The target was the uncharacterized FAD-binding protein C1783.01 from Schizosaccharomyces pombe, possibly represented here by a single domain. The site combined a loop, neighbouring strands and a helical surface, offering a mixture of charged and hydrophobic side chains. The binder was an antibody Fv of 228 residues.

Target sequence: YGIFAAPILDVRVLTNPGAVKRTYNLCLDISKYPLLEGKDWKIGGSFGIMPPNSDAEVLHLAHLLKIPQHELYVTKVLRTNGGRWPTIWGEDKPRCLYTSLYHIFKWCSDFISKPPTKSLIRLLAEHTLNPVEKSVLLALSDFRQDESYCRICTQSCVTLPDILEAFPSCHPPVDHLISALPQLMPRWYSISNDPSLANKRLEMAFTVQEYHSPNGQSRTGICTGFLEDLALAFLKARHDGSLANKKFTVPMFRGVQQNPFAK

Starting design: VH: EVQLVQSGAEVKKPGESLRISCKGSGYTFTEYYMHWVRQAPGQGLEWMGGISPNSGGTGYNQKFKGRVTISADKSISTAYLQWSSLKASDTAMYYCARSYPLGYEQSWFDPWGQGTLVTVSS VL: AIQLTQSPSSLSASVGDRVTITCSATQSLSYMHWYLQKPGQSPQLLIYLGSDRASGVPDRFSGSGSGTDFTLKISRVEAEDVGVYYCMQSLQYPWTFGQGTKVEIK

Modelled complex:
Amino acid sequence: YGIFAAPILDVRVLTNPGAVKRTYNLCLDISKYPLLEGKDWKIGGSFGIMPPNSDAEVLHLAHLLKIPQHELYVTKVLRTNGGRWPTIWGEDKPRCLYTSLYHIFKWCSDFISKPPTKSLIRLLAEHTLNPVEKSVLLALSDFRQDESYCRICTQSCVTLPDILEAFPSCHPPVDHLISALPQLMPRWYSISNDPSLANKRLEMAFTVQEYHSPNGQSRTGICTGFLEDLALAFLKARHDGSLANKKFTVPMFRGVQQNPFAK
Amino acid sequence: EVQLVQSGAEVKKPGESLRISCKGSGYTFTEYYMHWVRQAPGQGLEWMGGISPNSGGTGYNQKFKGRVTISADKSISTAYLQWSSLKASDTAMYYCARSYPLGYEQSWFDPWGQGTLVTVSS
Amino acid sequence: AIQLTQSPSSLSASVGDRVTITCSATQSLSYMHWYLQKPGQSPQLLIYLGSDRASGVPDRFSGSGSGTDFTLKISRVEAEDVGVYYCMQSLQYPWTFGQGTKVEIK
């Protein structure tokens, strides 16, 4: 089954004046969601959202990797060995992918929400020319001790782009990098209403996840940042009176069903 | 037409209590936030705090927290700013202003009330 | 709190002059909002979301900028444009205004 592009019907700002965190409620139209063999939505159930990386983050990564912008969009043929390549839902069967580096970075690769693994840092070290930079990366990837890795990468919320910026002599092959990056995973949300009512509407609330990069820049979580951008665009269109001319959708899918043997 | 109409000017002594009001009309009162903005004589504008009339939730600029209370009565589309004990330094023009709750950077004041001059002197 | 600094603090212009007011923020913003307070009146919205004109605001007013630097321009100033201009940010509570720019015409 596939990802459903659910139209946004309404947005409410739940944030009170003076609040530190921003919270929104979304109302989604699920009336056209493809139903599987008599299954229906369950009150209190869950659903997944497939958040893309932002275009700004994808273009920034491409710049750090020295990928020309025209090359970013060229269709390529990628052969997977199953299980570890960018696949929706963690497919374990080998196949050919007809896609671009842009699509891989936009929808498939998680280079923002998790710190680089030690094995990824080792790959970076192997492709770093400056001896001082290389020695630091080798120390971070050292399997014999974790102190430097935990303090610098995990506790400081370091990302792959942060490392590439800090180590300008690091030039990893893009093919090796893509194979080493984790897959971008869905984010799960609870349904806050009963969608079995006549209108087939799904309501959910989310709070924007914020954190600061090592250089002090404010960052948002991939999914809640994506949802906030949609919410703000919807609200602006409603304020401007242009809502009828625009379509706002959330890529989503229904949550895991109950164990059928319980009935 | 959207309008915010404030209560009239007040002349008070230090230590007295005061509640001023702002009545909204021409729109759904509970769909918008209401804010209070202070302008001391000859000075600029200073956000004091705001309220969500639907939930009753309030927020204050730390400078005024504990010195004023913001409230609303949604049944009569009216917001209030209240002092329990006025000081001479509270002499200022006080405006109410409505904001659409678009969130994050996308909030502005439109319209503003006409202002309530509060004079506190012995 | 995010501080906003306007420049200039005051200016005097002749009718038909081009007027430029700047607003500098201590943190990066996507949008600036602008208000005019005419003598003896409450503030009124001029520009919201950086560049959108409020209802009834003439097209001689324009807003621009991003990051930490924002600009309000009056392409051909008129006598009715006298007053104090304020920028405002709504990224972070407490919401804050610039100190104001007094514009006199003559």

Binder residues carry the prefix H: for the heavy chain or L: for the light chain, and target residues have no prefix. Numbering runs sequentially along each chain and follows no antibody convention. All structures and outcomes below are a structural model's predictions, plausible but never checked by experiment. The starting design, which served as the first running best, had no reliable placement on the target.

The first step made two swaps in CDR-H3, P to D at position H:101 and Q to E at position H:106. With no settled pose, neither old residue could be assigned contacts. The variant ranked just as poorly as the start. Two added negative charges left its placement uncertain, and the swaps were dropped.

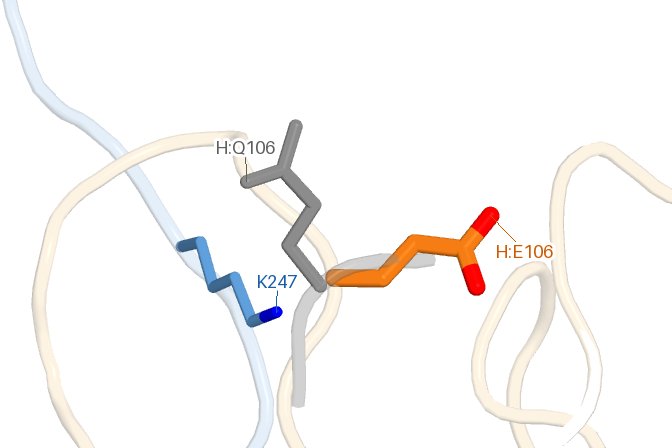
The Q to E swap at H:106 is shown near target K247, with the old binder laid onto the new pose, the old side chain gray, the new one orange and the target residue blue. Dashes in these pictures mark polar contacts in a single prediction; some don't hold up in repeat predictions, and the text doesn't count them.

The second step changed P to I at position H:101, where the proline again had no defined partner. By the score, the result was as poor as before. A branched hydrophobic side chain in place of the rigid ring produced no dependable pose, so the start remained the running best.

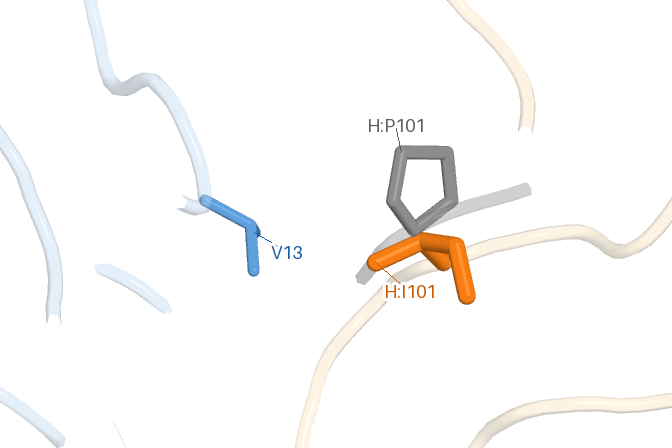
The P to I swap at H:101 is shown with target V13.

The third step changed N to S at position H:54, a CDR-H2 residue likewise without assignable contacts. The ranking stayed equally poor. Shortening this polar side chain did not settle the antibody on the target, and the swap was discarded.

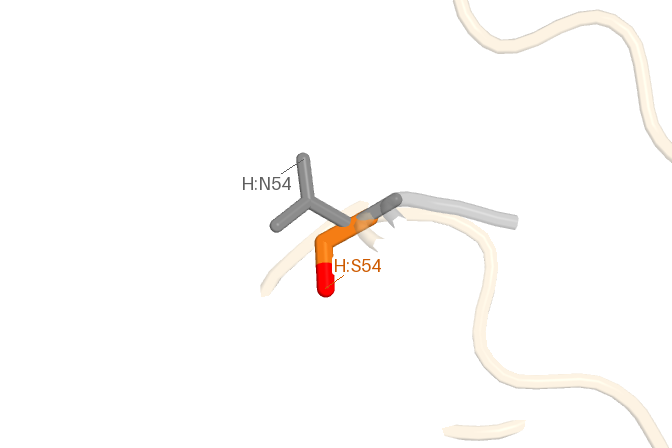
The N to S swap at H:54 is shown, with no target residue near enough to draw.

The fourth step paired Y to R at position H:104 in CDR-H3 with L to Y at position L:91 in CDR-L3. Neither old residue had established contacts. This design ranked higher and became the running best. It had a defined pose in which H:R104 formed a salt bridge with E210 and lay against R22, despite their shared positive charge. L:Y91 made no lasting contact with the target. The salt bridge may have helped locate CDR-H3, or the tyrosine may have supported the binding loops from within, but their contributions could not be separated.

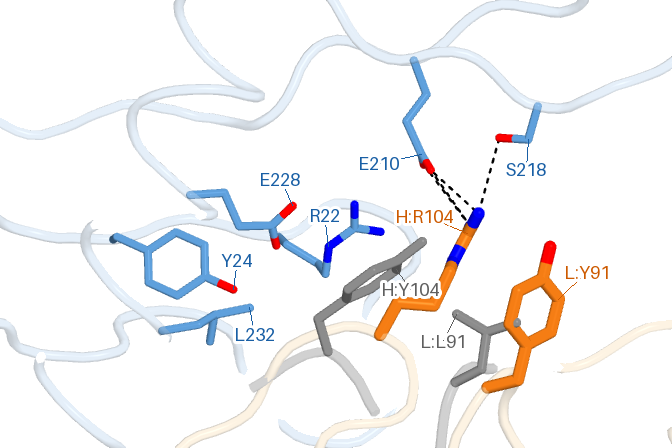
The swaps Y to R at H:104 and L to Y at L:91 are shown with target R22, Y24, E210, S218, E228 and L232.

The fifth step combined P to D at position H:101 with R to Y at position H:104. The proline had rested on V13, while the arginine had contacted E210 and R22. The pair proved far superior by the score, and both swaps were carried forward. H:D101 only grazed V13, while H:Y104 packed against R22 and L232 and made a backbone hydrogen bond to Y24. Elsewhere, H:Y33 gained a hydrogen bond to the V13 backbone, H:H35 met P17 and H:L102 met H239, although H:S55 lost its hydrogen bond to N16.

Broader packing and relief of the repulsion near R22 may both have helped. Because H:104 had returned to its original residue, the comparison also showed that arginine there was unnecessary for a defined pose.

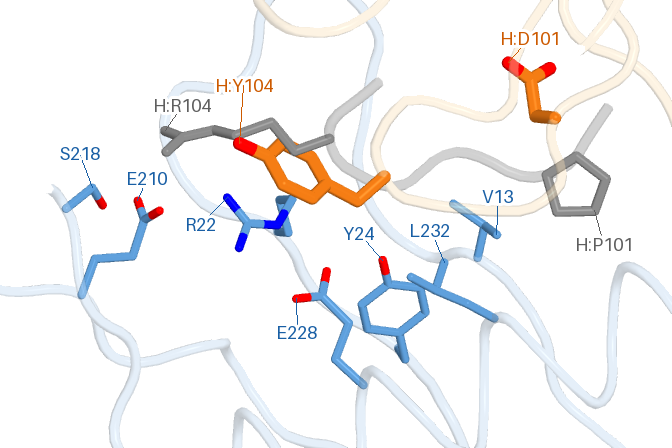
The swaps R to Y at H:104 and P to D at H:101 are shown among target residues including V13, R22, Y24 and L232.

In the sixth step, E to G at position H:105 accompanied Y to L at position L:91. Neither old residue had touched the target consistently. The variant probably ranked lower and was not kept. It had no reliable pose, a loss that direct contacts did not explain. Glycine may have loosened CDR-H3, or removing the tyrosine may have disturbed the support beneath the loops.

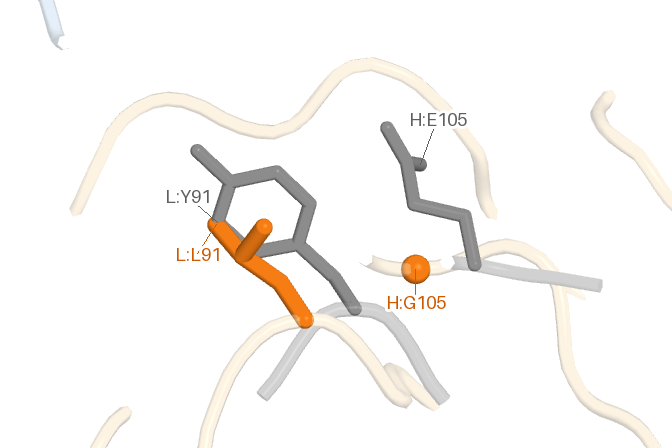
The swaps E to G at H:105 and Y to L at L:91 are shown, with no target residue within drawing range.

The seventh step changed L to M at position H:102, together with Y to L at position L:91. H:L102 had nestled against L235 and H239, whereas L:Y91 had no steady target partner. The design ranked far lower, leaving the running best unchanged. Its placement became uncertain. Flexible methionine may have fitted the helical patch less well than leucine, but the light-chain swap could equally have been responsible.

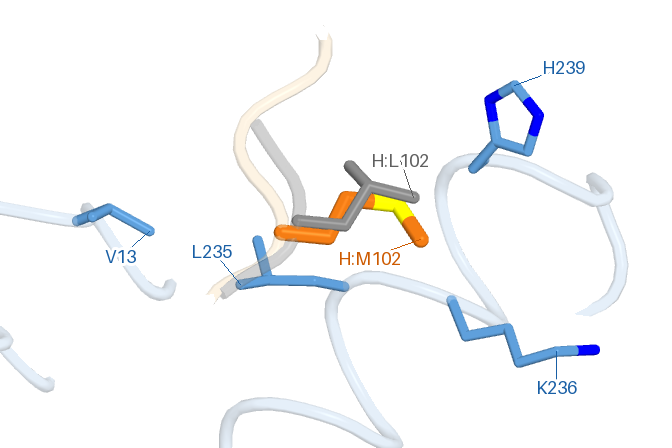
The L to M swap at H:102 is shown with target V13, L235, K236 and H239.

The eighth step joined D to M at position H:101 with Y to L at position L:91. The aspartate had brushed V13, and the tyrosine had made no persistent target contact. This variant was far inferior by the score and was set aside. Once more, no dependable pose emerged. All three variants that restored leucine at L:91 had lost their placement, which suggested an indirect structural role for the tyrosine, although each also carried a second swap.

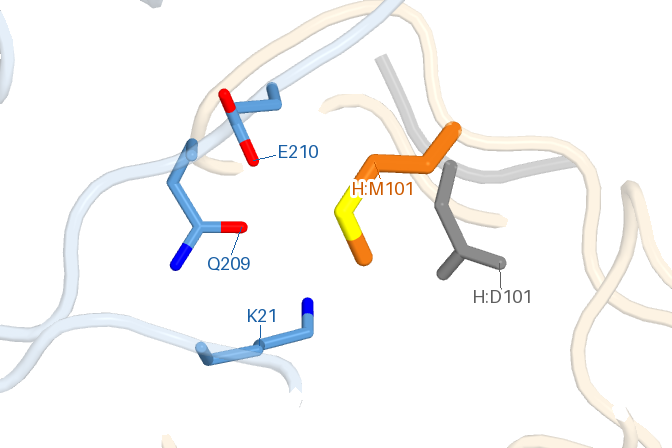
The D to M swap at H:101 is shown with target K21, Q209 and E210, the old binder being laid onto the new pose.

The ninth step made four swaps: Y to H at position H:100, Y to R at position H:104, Q to R at position L:27 and Q to Y at position L:92. H:Y100 had leaned on H239, and H:Y104 had contacted R22, L232 and Y24. Neither glutamine had a regular target partner. The combination ranked higher, and all four swaps entered the running best.

H:R104 preserved the tyrosine's packing and the backbone hydrogen bond to Y24, and added packing and a salt bridge with E228, though it remained close to the positive R22. L:Y92 lay against E210 and hydrogen-bonded to both E210 and S218. H:H100 only skimmed H239, L:R27 scarcely reached S218, and H:Y33 lost its bond to the V13 backbone. Engaging the two target glutamates plausibly outweighed the losses, but no single swap could be credited.

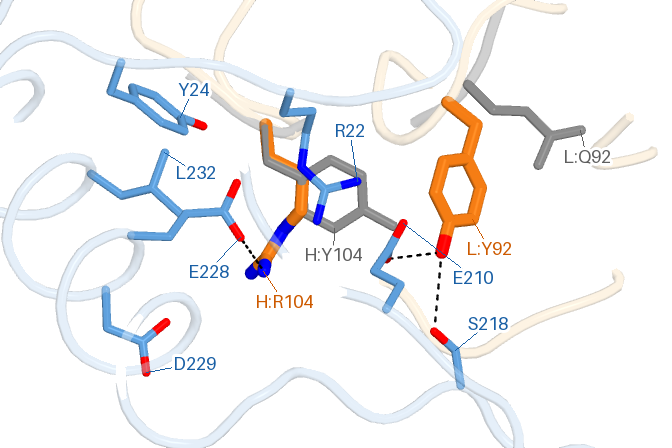
The swaps Y to R at H:104 and Q to Y at L:92 are shown among target residues including R22, E210, S218, E228 and L232.

The tenth step changed only Q to Y at position H:62, a framework residue with no stable target contact. The result ranked far lower and was rejected. The tyrosine did not engage the target either, yet the interface shifted. H:Y33 lost a hydrogen bond to the T15 backbone, and L:Y92 lost its hydrogen bond and packing with E210 while settling against S218. H:R104 gained a salt bridge with D229, and L:Y48 met H239. The penalty seemed to be indirect, with no local contact to account for it.

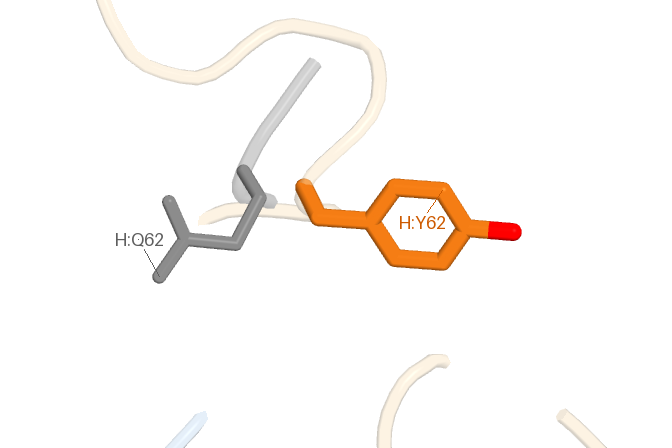
The Q to Y swap at H:62 is shown, with no target residue close enough to appear.

The eleventh step combined Q to Y at position H:62 with D to N at position H:101. The glutamine had no steady partner, and the aspartate had only a glancing contact with V13. By the score this design was inferior, so the running best stood. H:N101 packed against V13 and H:H100 against H239, while H:Y62 still made no lasting contact. L:Y92 lost its hold on E210 and its hydrogen bond to S218. The setback was smaller than with the framework swap alone, perhaps because a neutral amide sat more comfortably than a carboxylate beside hydrophobic V13.

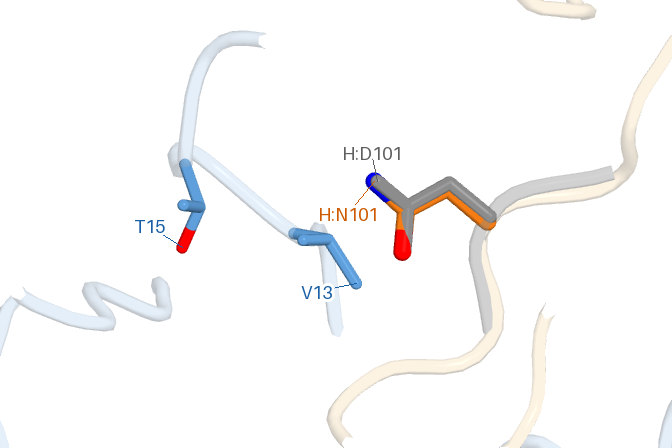
The D to N swap at H:101 is shown with target V13 and T15.

The twelfth step took Q to Y at position H:62 and D to N at position H:101, and added R to Q at position L:27. Among the old residues, H:D101 had lightly touched V13, L:R27 had grazed S218, and H:Q62 had no regular contact. The design ranked slightly higher and became the running best with all three swaps.

H:N101 and H:H100 again packed against V13 and H239, respectively, and this time L:Y92 kept its contacts with E210. Neither H:Y62 nor L:Q27 engaged the target steadily. Only L:27 distinguished this design from the preceding variant, so glutamine was favored over arginine in this setting, possibly because it let neighbouring CDR-L3 sit better.

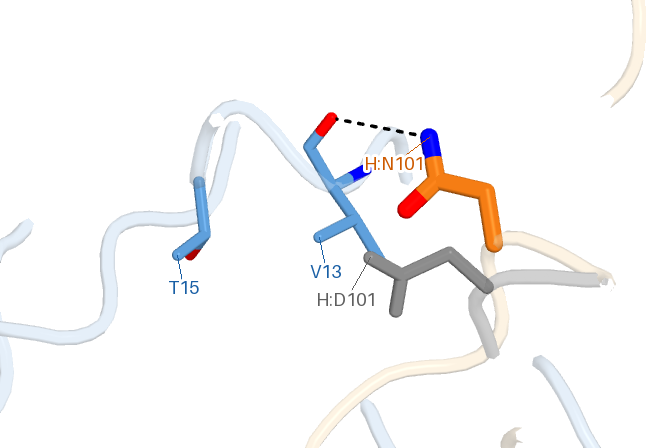
Target V13 and T15 are drawn beside the D to N swap at H:101.

The thirteenth step changed Y to V at position H:33 in CDR-H1 and N to I at position H:101. The tyrosine had hydrogen-bonded to the T15 backbone and rested on P17, and the asparagine had lain against V13. The variant fell far lower in rank and was dropped. No reliable pose remained. Valine lacked both the reach of the aromatic ring and its hydroxyl, which could have mattered, but the accompanying isoleucine prevented a clear attribution.

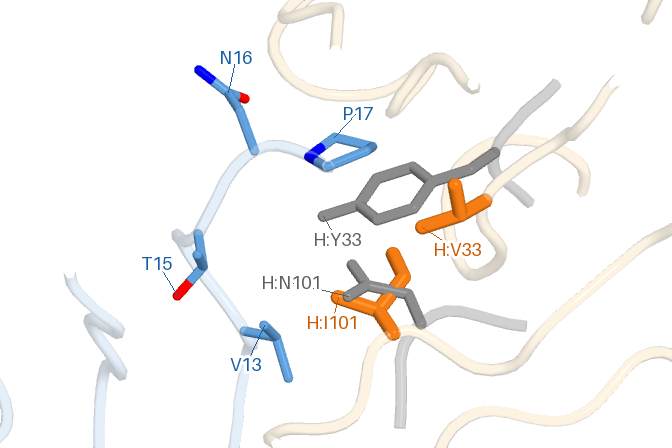
The swaps Y to V at H:33 and N to I at H:101 are shown with target V13, T15, N16 and P17.

The fourteenth step brought together S to N at position H:107, A to F at position L:54 and Y to Q at position L:92. Of the old residues, only L:Y92 had steady contacts, packing against E210 and hydrogen-bonding to it. The ranking was essentially unchanged, and the running best was retained. None of the new residues held a target contact. The tyrosine's interaction with E210 therefore appeared dispensable here, unless the other swaps compensated for it.

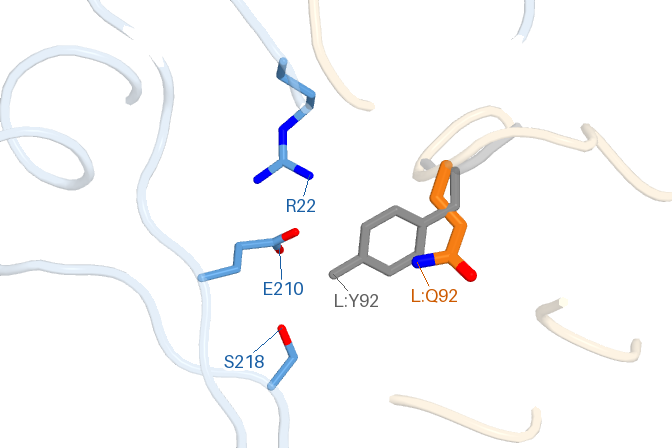
The Y to Q swap at L:92 is shown with target R22, E210 and S218.

The fifteenth step changed only N to I at position H:101, replacing the amide that had rested on V13. The design was far inferior by the score and was not adopted. This swap alone erased the defined pose, so it could also have accounted for the thirteenth step. Although isoleucine might seem a natural partner for valine, its branching next to the backbone may have distorted a loop that had accommodated proline, aspartate and asparagine.

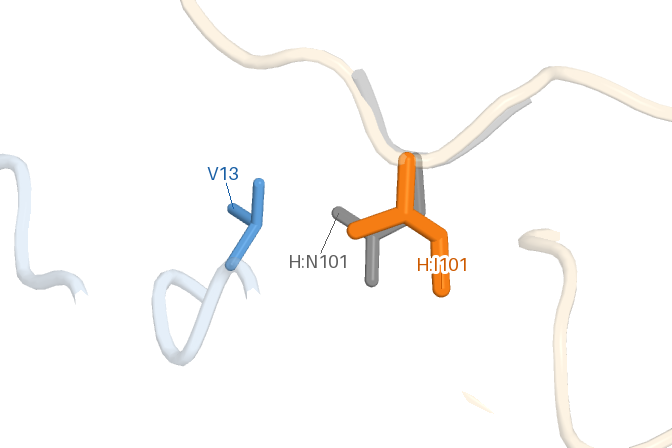
The N to I swap at H:101 is shown with target V13.

The best design overall came from the twelfth step. It ranked far higher than the start and had a confidently predicted interface, with H:Y62, H:H100, H:N101, H:R104, L:Y91 and L:Y92 as its changed residues.

Final design: VH: EVQLVQSGAEVKKPGESLRISCKGSGYTFTEYYMHWVRQAPGQGLEWMGGISPNSGGTGYNYKFKGRVTISADKSISTAYLQWSSLKASDTAMYYCARSHNLGREQSWFDPWGQGTLVTVSS VL: AIQLTQSPSSLSASVGDRVTITCSATQSLSYMHWYLQKPGQSPQLLIYLGSDRASGVPDRFSGSGSGTDFTLKISRVEAEDVGVYYCMQSYYYPWTFGQGTKVEIK

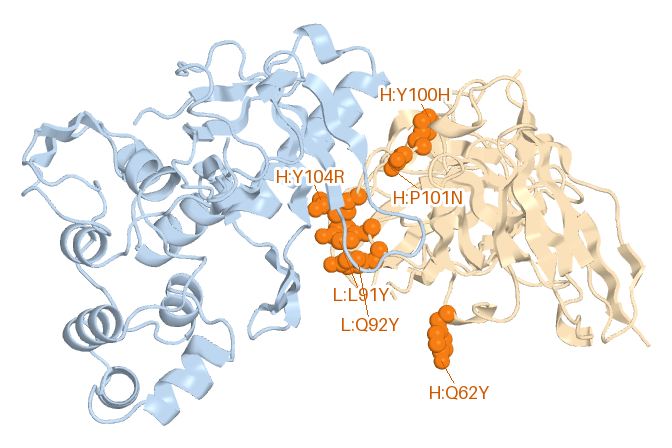
The whole final complex is shown with the target pale blue, the binder pale orange and the side chains that differ from the start as orange spheres.

For this target, the predictions favored an interface carried mainly by CDR-H3. On the helical surface, hydrophobic H:L102 covered L235 and H239, the rings of H:H100 and H:W108 met H239, H:Q106 packed against L232 and bonded to its backbone, and L:L49 lay against K236. The target loop was held by aromatic side chains and backbone hydrogen bonds, with H:Y33 at T15 and P17, L:Y93 at P17 and G18, and H:G59 bonded to P17. Most of these residues were never varied, so their roles rested on the modelled contacts.

Among the varied positions, the predictions favored a compact, neutral amide at H:101 beside V13, and a long side chain at H:104 spanning R22 and L232. Tyrosine served there, as did arginine, which could also pair with E228. Tyrosine at L:91 was present in every design with a defined pose, whereas tyrosine at L:92 appeared replaceable. The predictions argued against isoleucine at H:101, and against tyrosine at H:62 combined with arginine at L:27. Less conclusively, they also disfavored leucine at L:91, a position that seemed to matter without steadily touching the target.